# Mutating a minibinder against a flavin reductase family protein

The target, a flavin reductase family protein from Eubacteriales: MKAFDIQKLELNPFERLHKQWALLAAGEPGAFNMMTVSWGALGVIWEKPACTVYVRESRYTKEFIDNHECFSLNFLKDGNRSALNLLGSQSGRELDKMGASGLTPTFVDGCPSFEEAELVLVCKKIYSVPLPVENLLDKRLVDANYASGDPHVQYIGEIVAAYHS

The starting design, a 90-residue minibinder: MSYDDFSDEELLQAIFNLARAIAGLDDAEVERLLGKVPASDQPMVPDEADARRFVRLALRNRRRSRRSRREIARDLRRLRELVREYDRRR

Folding the sequences together gives this model.
Amino acid sequence: MKAFDIQKLELNPFERLHKQWALLAAGEPGAFNMMTVSWGALGVIWEKPACTVYVRESRYTKEFIDNHECFSLNFLKDGNRSALNLLGSQSGRELDKMGASGLTPTFVDGCPSFEEAELVLVCKKIYSVPLPVENLLDKRLVDANYASGDPHVQYIGEIVAAYHS
Amino acid sequence: MSYDDFSDEELLQAIFNLARAIAGLDDAEVERLLGKVPASDQPMVPDEADARRFVRLALRNRRRSRRSRREIARDLRRLRELVREYDRRR
């Protein structure tokens, strides 16, 4: 993995994130967790390059994000779709995600990542806020996304390092 | 309520999630029924066959839901509208 300038990022999130998915990871060596995500944003706020992710209140990974200063967004090399499917469905505290997925954990700037990643964004949390369902102005989105409850929390992190393979 | 600006994928996602809620199915039950897992933090994105299977489950299992009769009736009305819109595009 080589560090690069985030200002040189070329990535279409409508394809690379929404269709091809990424891994959101947080924690430390010996105690970390991850999940597949397809929602998010890349942009600028408070004059910082920033990554926005959304995590449902029920997700196990949320406990790790809440208790650590950093999280990573990891875009995997081709051939890892089955791992992404597995890690997107299991919120379970009981699953050995690394053993089941076949992914190889590594750590970048103290944040969990994966040797299978081709792009890694290391983010320092700068803001988090629940997304109350009642604030959805288009109420059809409530039926589509929250019929069983379980709203998301929004996390915004400054992209403090970027790495590509 | 009009869903004419939803994509086919958005319609199937809404149909599946509303049917799941009416039927009262948790993630483990969904995985068992479909043999596959949701992608990321989005609701499971089913194909049409899976969505229609869950509509049938919702109609069969609505009596077992913890939701009030008023909530179930509202959700069933919205589910029918979503299915009608999806079918209209066929």

One part of the target site is a helix carrying R140, D143, A144 and N145, followed by loop residues A147 and S148. The rest includes strand residues M35 to V37, R56 and H152, helix residues G88 and S89, and loop residues W21, S38, W39, R59 and Q90.

At the start, the binder's N-terminal loop gathers around target R140, and its first helix lies against target A144, A147 and S148. Binder D41 forms a salt bridge with target R59, and binder R78 forms one with target D143. Mutations always refer to the binder. The structures and binding effects below may be plausible, but they are computed, not measured.

Variant 1. Q: F6L+S40G changes two binder loop residues: F6, which rests on target R140, and S40, which has no steady partner. Does it disrupt association with the target? A: Yes, association is predicted to suffer greatly, and the starting design stays. No reliable bound arrangement emerges. Losing the aromatic ring beside R140 could be responsible, but this pair alone cannot separate the two mutations.

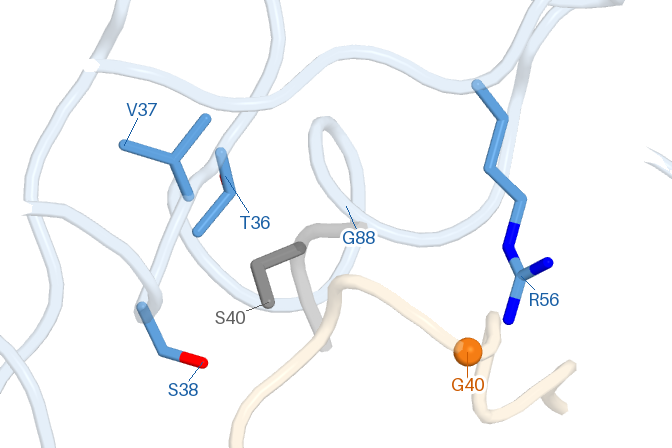
S40G laid onto the earlier design's pose, with the old residue gray, the new one orange, and target T36, V37, S38, R56 and G88 blue. Throughout, dashed lines are the polar contacts of just the one model drawn; the description keeps to bonds found in a majority of the models.

Variant 2. Q: Binder A21, in the first helix, sits against target A147 and S148. How should A21L rank against the best design so far? A: Far below it in predicted binding, so alanine stays. The binder can no longer be placed with confidence. Alanine's methyl group probably suits a close approach to this target loop that a branched leucine would hinder.

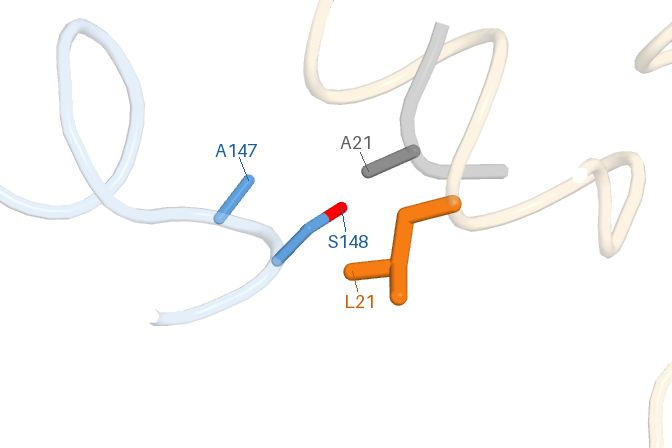
A21L beside target A147 and S148.

Variant 3. Q: Binder E31, in the second helix, makes no lasting target contact, while R78, in the fourth, lies against target D143 and pairs with its charge. Which direction does binding move with E31H+R78Y? A: Downward, by prediction, and neither mutation is kept. H31 meets target Q90, and Y78 still touches D143 without the salt bridge. Elsewhere, binder A39 and S40 gain hydrogen bonds to the target, while binder D41 loses its salt bridge to target R59. With so much shifting, no single cause stands out.

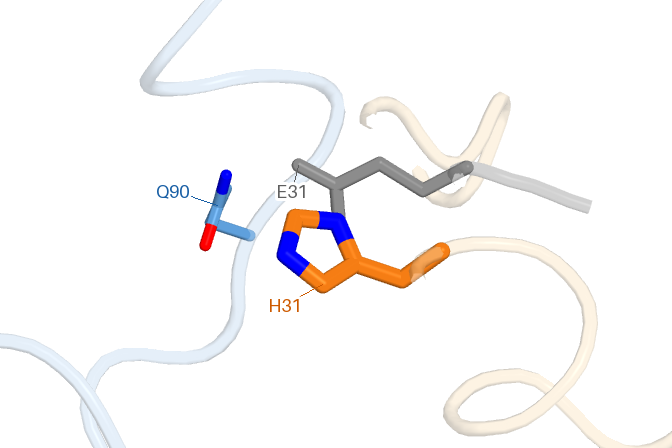
E31H beside target Q90.

Variant 4. Q: Binder F6 leans on target R140, and N17, in the first helix, hydrogen-bonds to the backbone of target A144. Does F6L+N17R bind less well than the best design so far? A: Yes, it is predicted to bind far less well and is dropped. There is no dependable complex to inspect. A long arginine may be unable to reproduce asparagine's short-range hydrogen bond, though its effect is entangled with that of F6L.

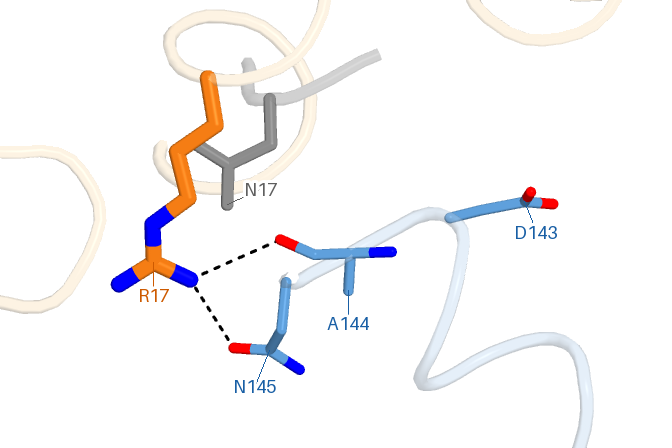
N17R with target D143, A144 and N145.

Variant 5. Q: In the binder's central loop, A39 grazes target G88, while D41 pairs with target R59 and touches H152. Does A39L+D41Q disrupt association? A: No, predicted association is about the same, and the starting design remains. L39 lies against target S91. Q41 contacts target W39 and Y54 and hydrogen-bonds to the Y54 backbone. These new contacts may roughly make up for the lost salt bridge.

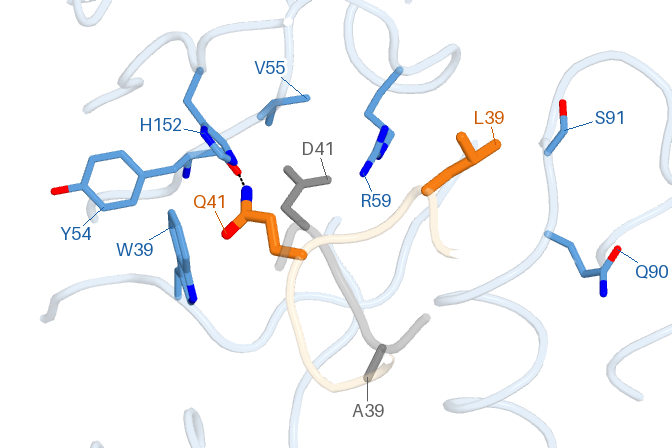
A39L+D41Q among target W39, Y54, R59, S91 and H152.

Variant 6. Q: F6L alone replaces the N-terminal loop's phenyl ring, which lies against target R140. Where should it rank against the best design so far? A: Far below it in computed binding, so F6 stays. No trustworthy pose is found. A flat aromatic face can stack against arginine's positively charged group, an interaction leucine cannot offer, which may be why this conservative-looking swap costs so much. F6L could by itself account for variants 1 and 4.

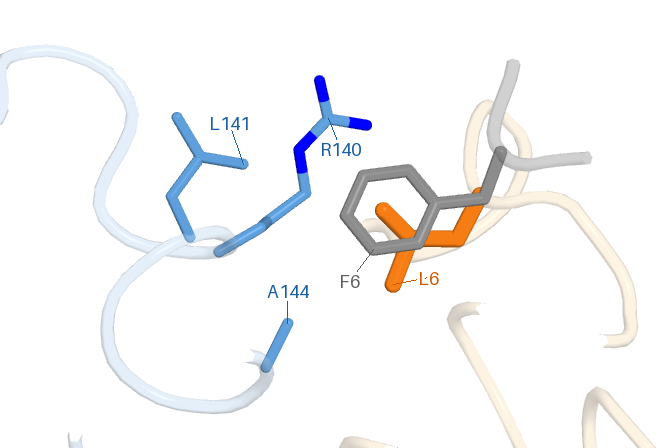
F6L with target R140, L141 and A144.

Variant 7. Q: Binder S40 has no regular contact from its place in the central loop, and binder R78 forms its salt bridge with target D143. Which way does binding move with S40M+R78D? A: Nowhere much; the prediction stays flat, and the pair is not kept. M40 reaches target N145, while D78 puts a negative charge near the negative D143. Either the methionine offsets the repulsion or the original salt bridge contributes little.

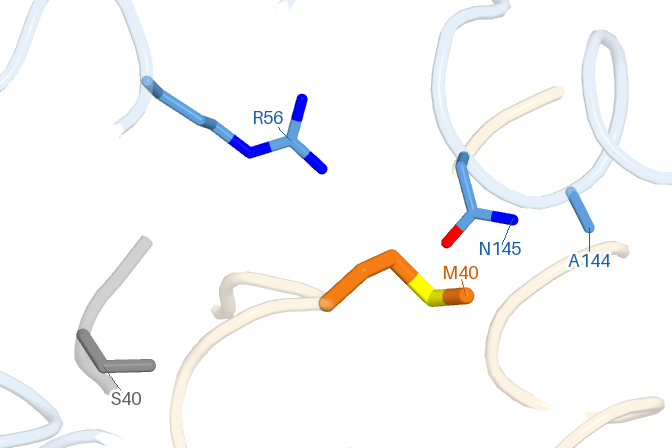
S40M with target R56, A144 and N145, the old binder laid onto the new pose.

Variant 8. Q: Neither K36 nor S40 in the binder's central loop engages the target consistently. Does K36Y+S40G bind less well than the best design so far? A: No, it is predicted to bind better, and both mutations are carried forward. Y36 settles against target S89, and binder V37 gains a backbone-to-backbone hydrogen bond with that same serine. G40 only brushes target W39, R56 and R59. Tyrosine may add packing surface while glycine lets the loop adjust, but neither can be credited separately.

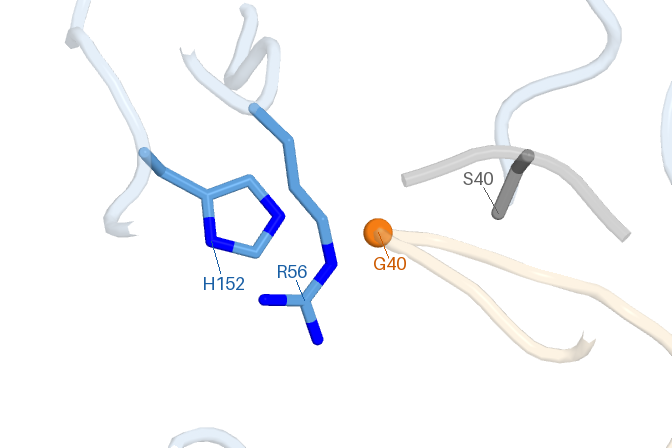
S40G with target R56 and H152, the old binder laid onto the new pose.

Variant 9. Q: With K36Y+S40G in place, binder F6 still rests on target R140. Does F6L disrupt association in this setting? A: Yes, the predicted disruption is again severe, and F6 is retained. The binder has no convincing placement on the target. The altered central loop apparently cannot compensate for losing the ring at R140.

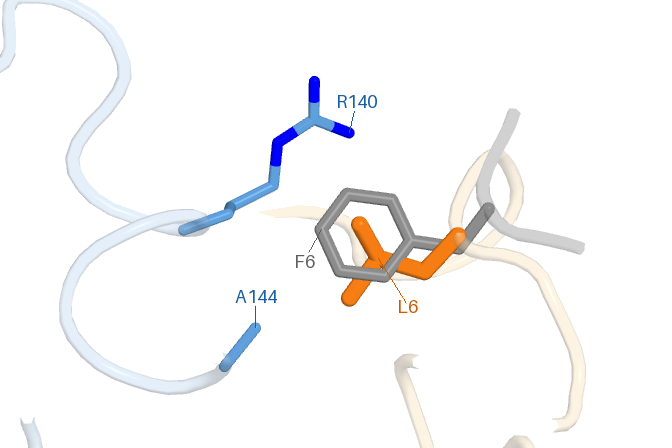
F6L beside target R140 and A144.

Variant 10. Q: In the central loop, the backbone of binder G35 hydrogen-bonds to target Q90, and binder Q42 lies against target G88. How should G35E+Q42H rank against the best design so far? A: Below it in predicted binding, so both are left behind. E35 has no steady target contact, although binder E31 now bonds to Q90. H42 touches target W21, T36 and G88. Glutamate may restrict a backbone shape that glycine allows, or histidine may fit poorly despite its wider contact.

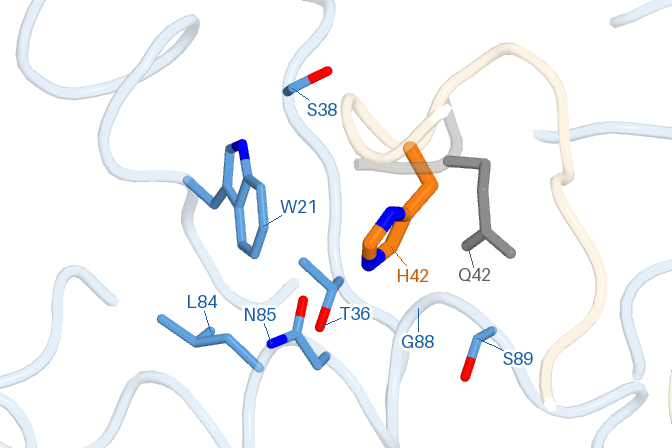
Q42H among target W21, T36, S38, N85 and G88.

Variant 11. Q: Binder F6 sits on target R140, and E31, in the second helix, now skims target Q90 and S91. Does F6L+E31R bind less well than the best design so far? A: Yes, far less well by prediction, and the pair is discarded. The bound arrangement is too uncertain to read. Since F6L does this alone, the result says little about arginine at position 31.

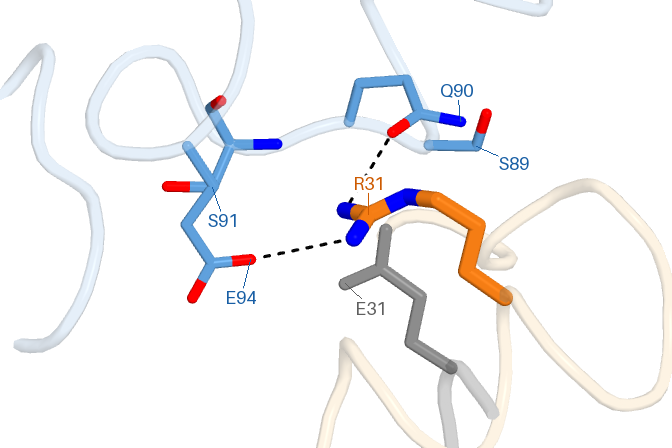
E31R with target S89, Q90, S91 and E94.

Variant 12. Q: Binder P43, in the central loop, presses against target W21 and T36. Which direction does binding move with P43G? A: Sharply upward in the prediction, making this the best design so far. The backbones of G43 and binder G40 both gain hydrogen bonds to target S38. Binder Q42 adds contact with target M35 and a hydrogen bond to the backbone of target T36, while binder Y3 loses one to target D143. Proline restricts the backbone and lacks an amide hydrogen, so glycine probably frees the loop to present its polar groups to the target.

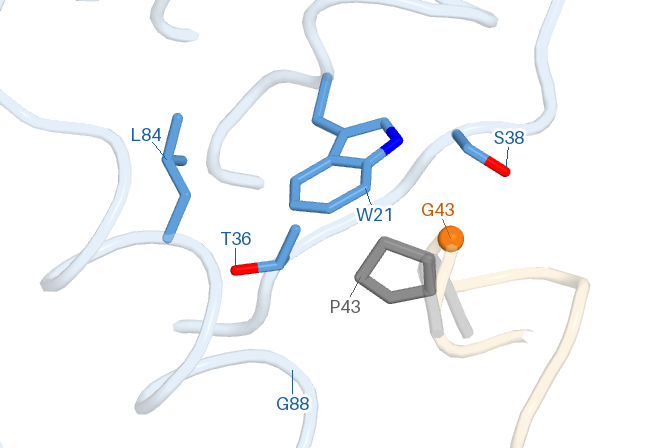
P43G among target W21, T36, S38, L84 and G88.

Variant 13. Q: Binder N17 hydrogen-bonds from the first helix to the backbone of target A144, and binder V37, in the central loop, now only grazes target S89. Does N17I+V37Y disrupt association? A: Yes, modelled association is much weaker, and neither mutation stays. I17 touches target A144, N145 and A147, but its side chain cannot hydrogen-bond. Y37 makes a backbone-to-backbone bond with S89. Binder G40 and D41 give up their hydrogen bonds to target S38 and engage target R56 instead. Losing the bonds at A144, at S38 or at both could explain the drop.

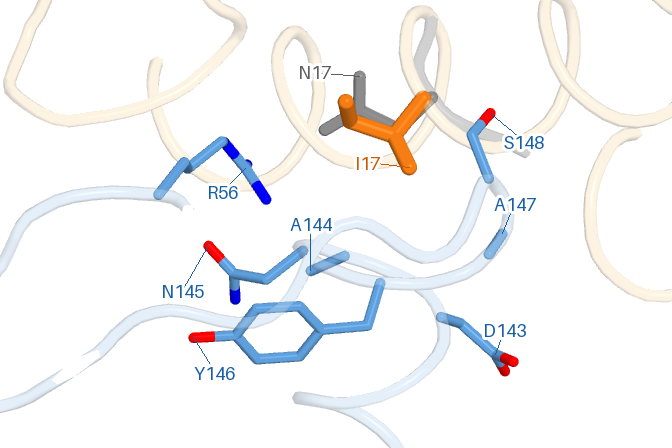
N17I with target R56 and the stretch from D143 to S148.

Variant 14. Q: Binder L18, in the first helix, makes only glancing contact with target D143 and A147. Where should L18K rank against the best design so far? A: About level with it in predicted binding, so L18 stays. K18 lies against D143 and forms a salt bridge, and the like charge of binder D75 is no longer close to that aspartate. These changes look favorable, and the contacts do not explain the flat result.

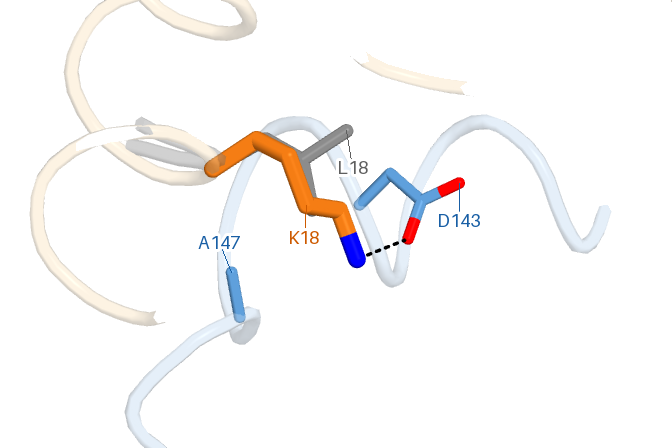
L18K beside target D143 and A147.

Variant 15. Q: Binder A21 sits against target A147 and S148. Binder Q42 touches target M35, T36 and G88, and hydrogen-bonds to target R59 and the T36 backbone. Which way does binding move with A21Y+Q42Y? A: Steeply downward, by prediction, so the pair is dropped. Y21 keeps alanine's partners. Y42 lies against target T36, G88 and S89, trading glutamine's hydrogen bonds for one to the G88 backbone, and binder M44 loses contact with G88. Bulk at position 21 may hurt, as A21L suggests, but the loop changes could matter too.

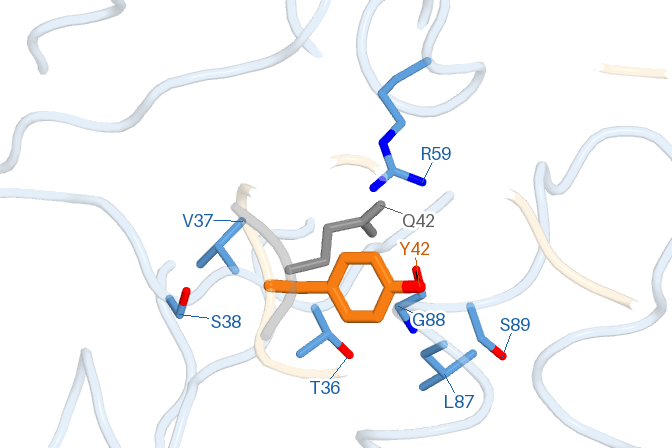
Q42Y among target T36, S38, R59, G88 and S89.

The best design overall is K36Y+S40G+P43G, predicted to bind far better than the start and modelled with a confident interface.

Its sequence: MSYDDFSDEELLQAIFNLARAIAGLDDAEVERLLGYVPAGDQGMVPDEADARRFVRLALRNRRRSRRSRREIARDLRRLRELVREYDRRR

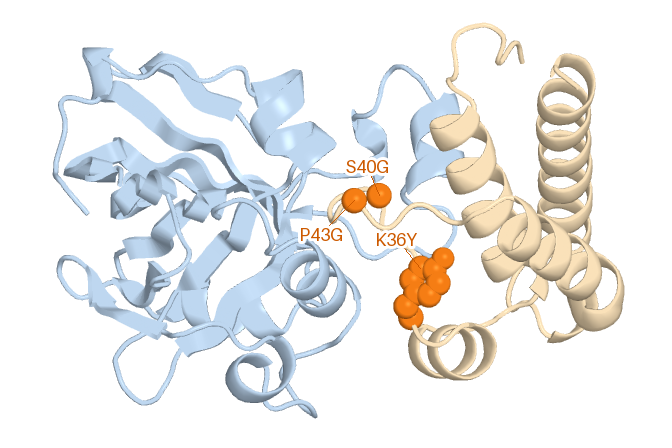
The whole final complex, with the target pale blue, the binder pale orange, and the side chains that differ from the start as orange spheres.

So what does this target want from a binder? At target R140, the predictions favor an aromatic ring at binder position 6, accompanied by packing from M1 and Y3 and a salt bridge from D5. Along the first helix they favor a small residue at position 21, facing target A147 and S148. Asparagine at 17 looks worth keeping for its bond to the backbone of target A144, although it is never changed alone.

In the central loop, the predictions favor flexibility and hydrogen bonding. Glycine at 43 is the clearest gain, joining binder G40 and D41 in backbone bonds to target S38. Tyrosine at 36, against target S89, is favored together with glycine at 40. Binder G35 and Q42, which bond to target Q90 and to target T36 and R59 respectively, also seem best retained, on the evidence of paired mutations.

The predictions argue against leucine at 6, bulk at 21, proline at 43 and, more tentatively, rings at 42. Variants that change the charges facing target D143 bring no predicted gain, even with a new salt bridge.